Researcher: The target is the MPN domain of UPF0758 protein Clos_1766 from Alkaliphilus oremlandii: KIKGPDDVSNLLMEEMRYLNKEIFNILLLTTKHDIIAIENISVGSLNASIVHPREVFNRAIKRSSSAIILAHNHPSGDPNPSGEDINITKRLIEAGNIIGISVLDHIIIGDGVYFSMKEHKLI

The starting nanobody is: QVQLVESGGGLVQPGGSLRLSCAASGFSSSDYHMIWVRQAPGKGPEWIAYISDDEPYIRDDSTKGRFTISRDNAKNTLYLQMTSLKPEDTALYYCARLDESYFSLWYRGPGTQVTVSS

Modelled complex:
Amino acid sequence: KIKGPDDVSNLLMEEMRYLNKEIFNILLLTTKHDIIAIENISVGSLNASIVHPREVFNRAIKRSSSAIILAHNHPSGDPNPSGEDINITKRLIEAGNIIGISVLDHIIIGDGVYFSMKEHKLI
Amino acid sequence: QVQLVESGGGLVQPGGSLRLSCAASGFSSSDYHMIWVRQAPGKGPEWIAYISDDEPYIRDDSTKGRFTISRDNAKNTLYLQMTSLKPEDTALYYCARLDESYFSLWYRGPGTQVTVSS
């Protein structure tokens, strides 16, 4: 069960902090925020990678998800979001609001540190 | 211009049936994944049925096997067949097109009202 961004970080930090490529994952959640699955959406820079809202929500729908959390890493170790990270997140939130699948947060994994867009009031 | 227009809603007694239609124009519905969503008074949107490459997926926890989704590509129309309707199914029902593009907005119709009451 996910209660906050620390839970996401505890789950993903060791797996994602040392990666040399950007990996964009989604956590698929029940209405009670239990984890259904964690799925990889893309490999490579978010600017060079294709994060398609259709693909994100196709995965979430096929797992009967009520909510999702976005997570990706920065190989630099710096978890601060780019403008593109924020724009992608806002677009996914808009799409989710139309179909009733909440995007609860976007967590960026750095080297032992993370950035939660929800905690920083970006979303 | 992309447009989705729902029809087939109305007042129905508990236990009744309705077939909702979503007429698409400005694009071919067979080229896109399509979804039915409902929104009950005072509640957030709830997806209920989805069709991907003519493969249907129904949200079983809320529909309990009472709904089916289909599409007629020749008529460019998406359908939601509802049976054994309950008061809890009262909602605005709308269809939406799941867009592939990173910069595209999702398109939805204005919806059709379904009211289940005696």
């Amino acid at each position: 069960k996910i209660k906050g961004p620390d839970d996401v970080s505890n789950l993903l930090m060791e797996e994602m902090r040392y990666l040399n490529k950007e990996i964009f994952n989604i956590l698929l959640l029940t209405t009670k925020h239990d984890i259904i699955a964690i799925e990889n959406i893309s490999v490579g820079s978010l600017n060079a990678s294709i994060v398609h809202p259709r693909e994100v929500f196709n995965r979430a729908i096929k797992r009967s998800s009520s909510a999702i959390i976005l997570a990706h890493n920065h190989p630099s170790g710096d978890p601060n979001p780019s403008g593109e990270d924020i724009n992608i997140t806002k677009r996914l939130i808009e799409a989710g609001n139309i179909i009733g699948i909440s995007v609860l947060d976007h967590i960026i994994i750095g080297d032992g540190v993370y950035f939660s867009m929800k905690e920083h009031k970006l979303i | 211009q992309v447009q989705l227009v729902e029809s087939g809603g109305g007042l129905v007694q508990p236990g009744g049936s309705l077939r909702l239609s979503c007429a698409a124009s400005g694009f071919s519905s067979s080229d896109y994944h399509m979804i039915w969503v409902r929104q009950a008074p005072g509640k957030g949107p709830e997806w209920i049925a989805y069709i991907s490459d003519d493969e249907p997926y129904i949200r079983d926890d809320s529909t309990k096997g009472r709904f089916t989704i289909s599409r007629d590509n020749a008529k460019n129309t998406l359908y939601l067949q509802m049976t054994s309707l309950k008061p809890e199914d009262t909602a605005l029902y709308y269809c939406a097109r799941l867009d592939e593009s990173y910069f595209s907005l999702w398109y939805r119709g204005p919806g059709t009202q379904v009211t289940v009451s005696s």

Modeller: All structures and outcomes here are computed predictions, unverified by measurement.

Researcher: Numbering each chain sequentially, does Y102→P + F103→G in the binder's CDR3 gain or lose affinity? Y102 rests on target I88, and F103 grazes target R91.

Modeller: Neither is predicted, so the start remains our template, the best design so far. P102 meets target A48, S49 and H52, and its backbone hydrogen-bonds to target R91, perhaps offsetting lost contacts.

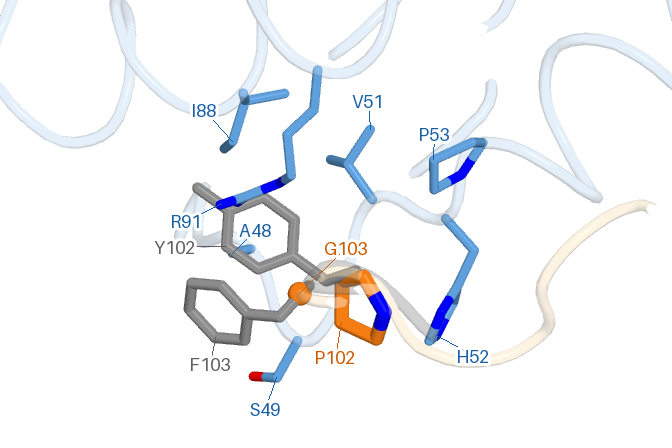
Y102→P + F103→G near target H52, I88 and R91, with old side chains gray, new ones orange and target residues blue. Each close-up shows one of several predicted models, with close polar atoms joined by dashes; the discussion ignores those that don't recur across predictions.

Researcher: Which binds more tightly, R59→L + L98→Q or the template? In CDR2, R59 hydrogen-bonds to target S66; in CDR3, L98 brushes target R54, I61 and I99.

Modeller: The template is predicted to, by far. The variant has no reliable pose, so contacts cannot explain why.

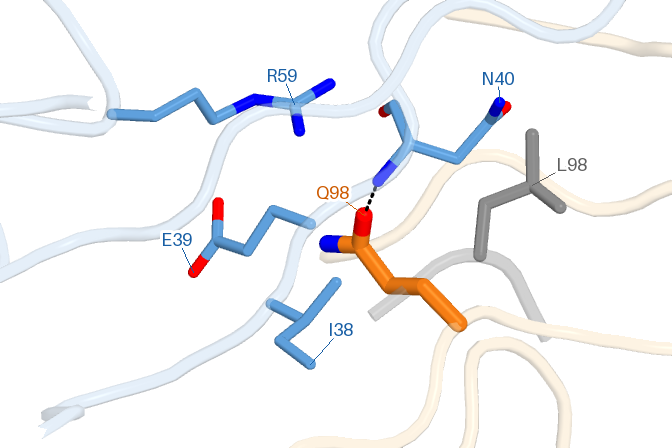
L98→Q near target I38, E39 and N40, with the old binder overlaid on the new pose.

Researcher: Rank H33→D + Y102→P against the template. In CDR1, H33 hydrogen-bonds to target R54, while Y102 touches target I88.

Modeller: The variant is predicted to bind more strongly and becomes the template. D33 forms a salt bridge with target R54, and P102 meets target H52. Charge pairing plausibly helps, though neither swap is isolated.

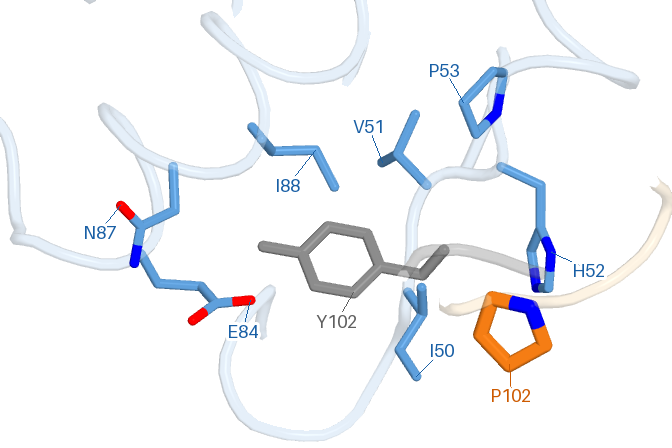
Y102→P near target H52, P53 and I88.

Researcher: Is W106→V bad news for binding? This CDR3 tryptophan covers target P53, R54, F57, A95 and I99.

Modeller: No, a slight gain is predicted, and it carries forward. V106 sits against target P53, A95 and I98, while binder D99 gains a backbone hydrogen bond with target R54. A smaller hydrophobic side chain may let the loop settle against these helices.

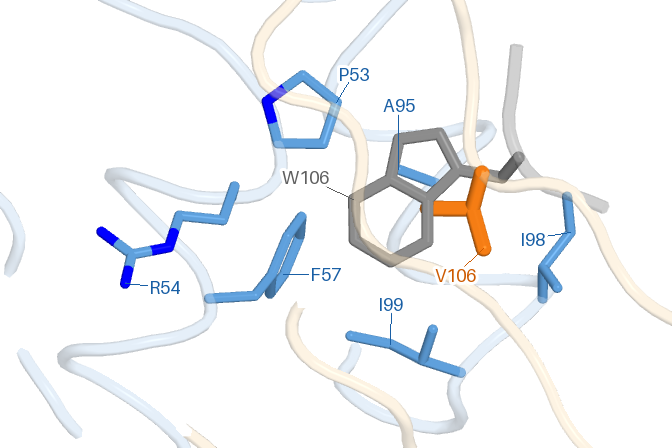
W106→V among target P53, F57, A95 and I98.

Researcher: Would S29→L + E100→P hurt binding? In CDR1, S29 makes no lasting contact; in CDR3, E100 touches target H52 and salt-bridges target R54.

Modeller: No, it's predicted to help, and both swaps join the template. L29 makes no lasting contact either, and P100 only skims those target residues. The contacts don't explain the gain, though proline might stiffen the loop usefully.

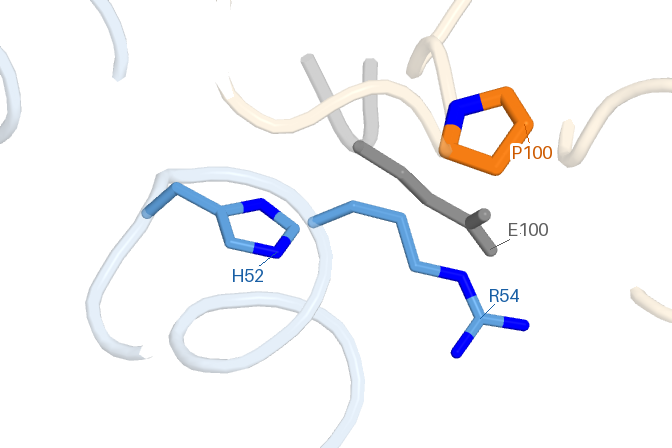
E100→P beside target H52 and R54.

Researcher: Which way does P56→D + L98→E + F103→G + V106→Q shift affinity? CDR2's P56 has no steady partner. L98 contacts target P53 and R54, F103 grazes target S49 and R91, and V106 contacts target A95 and I98.

Modeller: Sharply downward in the prediction, so the template stays. No dependable pose emerges. Making two hydrophobic contact residues polar may be responsible.

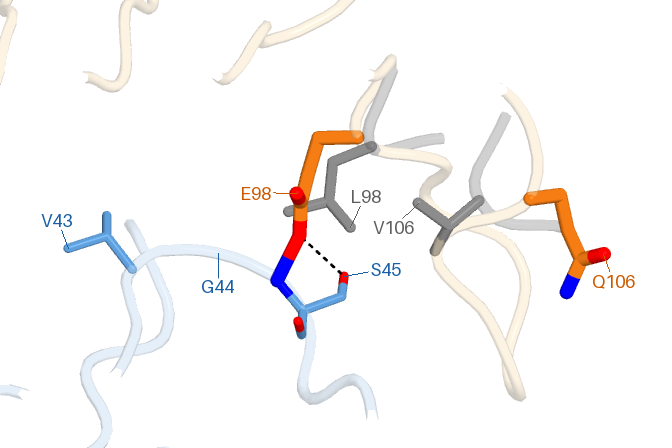
L98→E + V106→Q near target V43, G44 and S45, with the old binder overlaid on the new pose.

Researcher: Does D33→Q + R59→S + P100→S + P102→L gain or lose affinity? D33 pairs with target R54, R59 bonds to target S66, P100 skims target H52 and R54, and P102 engages target S49, H52 and R91.

Modeller: A large loss is predicted, and the template stands. Q33 and S100 touch target R54 without a salt bridge, S59 disengages, and L102 keeps only target S49. Losing several polar interactions probably adds up.

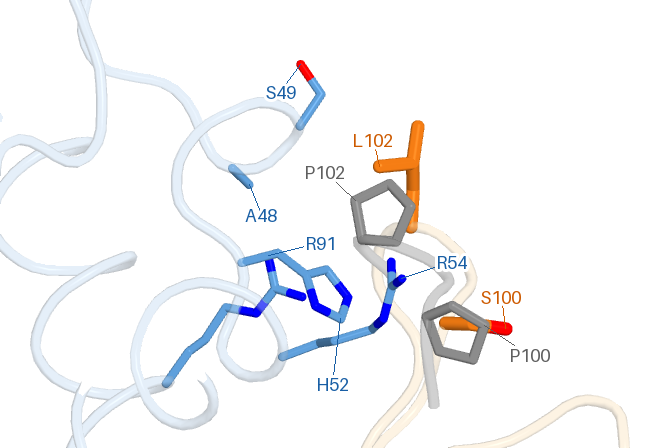
P100→S + P102→L near target S49, H52 and R54.

Researcher: Compare F103→E + S104→G with the template: which binds more tightly? Both old CDR3 residues graze target R91, and F103 also brushes target S49.

Modeller: Neither; they are modelled as equivalent, so the template is unchanged. E103 only grazes target R91 and G104 target P53, probably too lightly to matter.

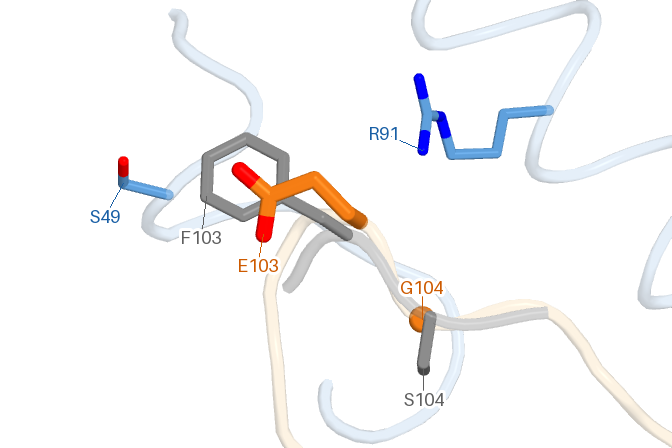
F103→E + S104→G beside target S49 and R91.

Researcher: Rank S52→Y + F103→E + S104→G + L105→E against the template. CDR2's S52 brushes target R54 and N58, F103 and S104 graze target R91, and L105 has no steady partner.

Modeller: The variant has stronger predicted binding and becomes the template. E105 salt-bridges target R91, which also hydrogen-bonds to the backbones of E103 and G104. Y52 only skims target R54. Since the middle two swaps make no difference by themselves, E105 may anchor the loop, but its effect isn't isolated.

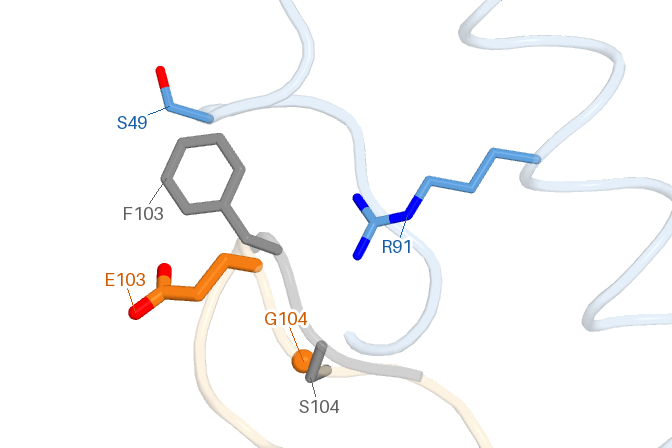
F103→E + S104→G with target S49 and R91.

Researcher: Is Y57→T + L98→F + D99→S + S101→G bad news? CDR2's Y57 leans on target K62, L98 contacts target P53 and R54, and D99 and S101 graze target R54 and H52 respectively.

Modeller: Yes, predicted binding weakens, so the template stays. T57 and the G101 backbone hydrogen-bond to target K62 and H52 respectively, S99 changes little, and F98 reaches target F57, I61 and I99. Binder R59, Y94 and P102 lose contacts, perhaps because the bulkier ring shifts the fit.

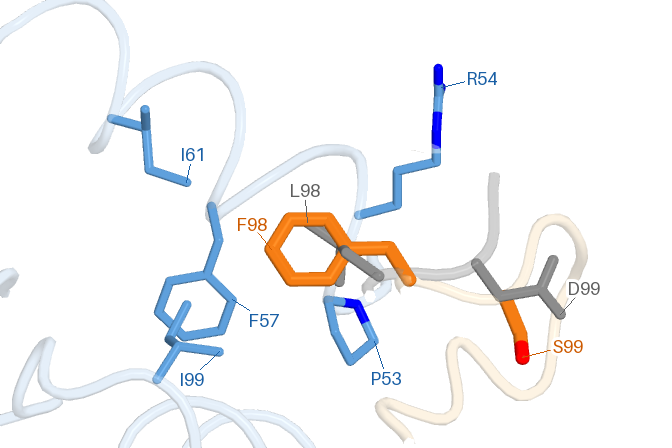
L98→F + D99→S near target R54, F57 and I61.

Researcher: Would D33→W + P102→D hurt binding? D33 salt-bridges target R54, and P102 engages target S49, H52 and R91.

Modeller: Yes, it's predicted to hurt badly, and neither swap is kept. W33 lies against target F57, N58 and I61, while D102 retains only target S49. The added bulk apparently cannot replace the lost bonds to the arginines.

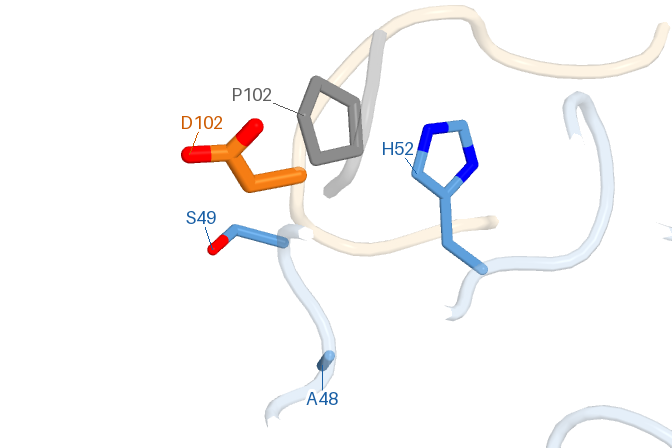
P102→D near target A48, S49 and H52.

Researcher: Predict how Y57→E + E103→W shifts affinity. Y57 rests on target K62, and E103's backbone bonds to target R91.

Modeller: Predicted affinity is about unchanged, so the template remains. E57 salt-bridges target K62, while W103 trades the backbone bond for contact with target A48 and S49. Gains and losses may cancel.

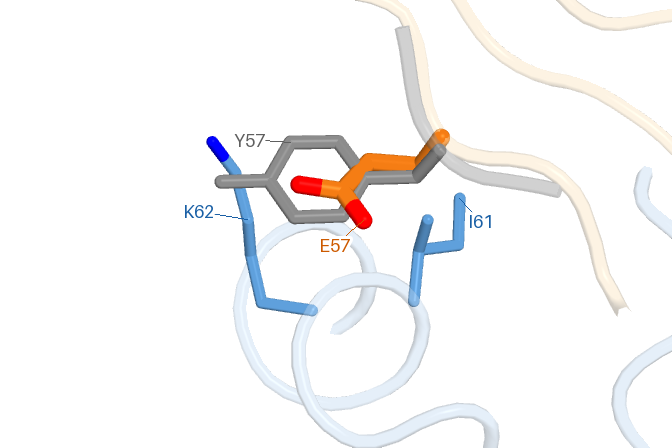
Y57→E beside target I61 and K62.

Researcher: Does Y50→W + L98→Q + S101→L + V106→I gain or lose affinity? CDR2's Y50 contacts target N58 and I61, L98 target P53 and R54, and V106 target A95 and I98; S101 grazes target H52.

Modeller: It loses heavily in the prediction, leaving the template in place. W50, L101 and I106 add contacts, and Q98 hydrogen-bonds to target P53's backbone, but binder P102 leaves target S49 and H52. Crowding, or polarity at binder position 98, could be the cost.

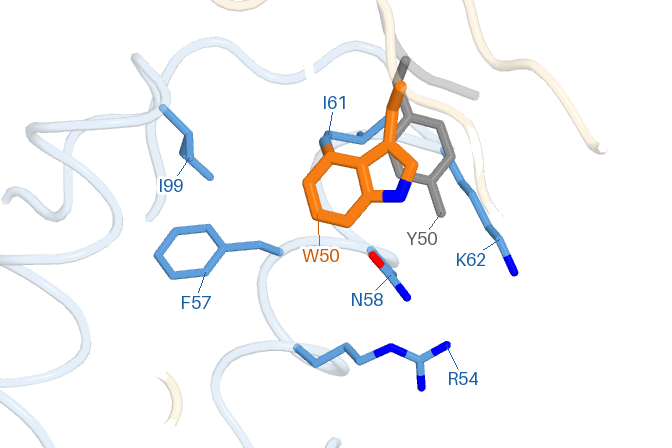
Y50→W near target F57, N58 and I61.

Researcher: Which binds more tightly, D33→G + Y57→F or the template? D33 pairs with target R54, and Y57 touches target K62.

Modeller: The template, by a wide predicted margin. F57 still touches target K62, whereas G33 has no lasting contact, making the missing salt bridge the likelier cause.

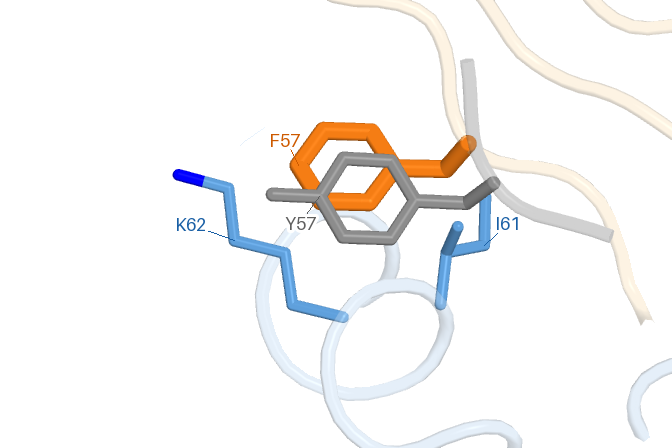
Y57→F beside target I61 and K62.

Researcher: Which design is best overall?

Modeller: The template carrying S29→L + H33→D + S52→Y + E100→P + Y102→P + F103→E + S104→G + L105→E + W106→V, predicted to bind far better than the start: QVQLVESGGGLVQPGGSLRLSCAASGFSLSDYDMIWVRQAPGKGPEWIAYIYDDEPYIRDDSTKGRFTISRDNAKNTLYLQMTSLKPEDTALYYCARLDPSPEGEVYRGPGTQVTVSS

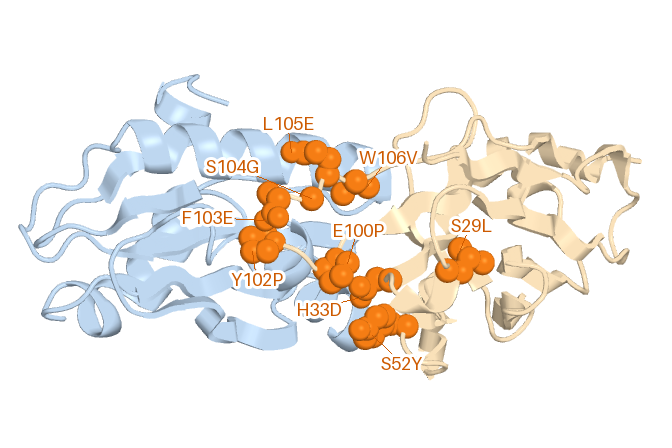
The final complex, with the target pale blue, the binder pale orange and side chains that differ from the start as orange spheres.

Researcher: What does this target want from a binder?

Modeller: The predictions favor acidic partners for its arginines: binder D33 for target R54, and binder E105, with the neighbouring backbone, for target R91. In CDR3 they favor moderately sized hydrophobic L98 and V106, alongside P100 and P102, although only the valine swap is isolated.

The retained binder residues I35, V37, W47, Y50 and Y94 offer aliphatic and aromatic surfaces to target I61, I98 and I99. Variants that remove binder D33, or make binder L98 polar or aromatic, all have weaker predicted binding, always alongside other swaps. Those changes look best avoided, even when they add contacts.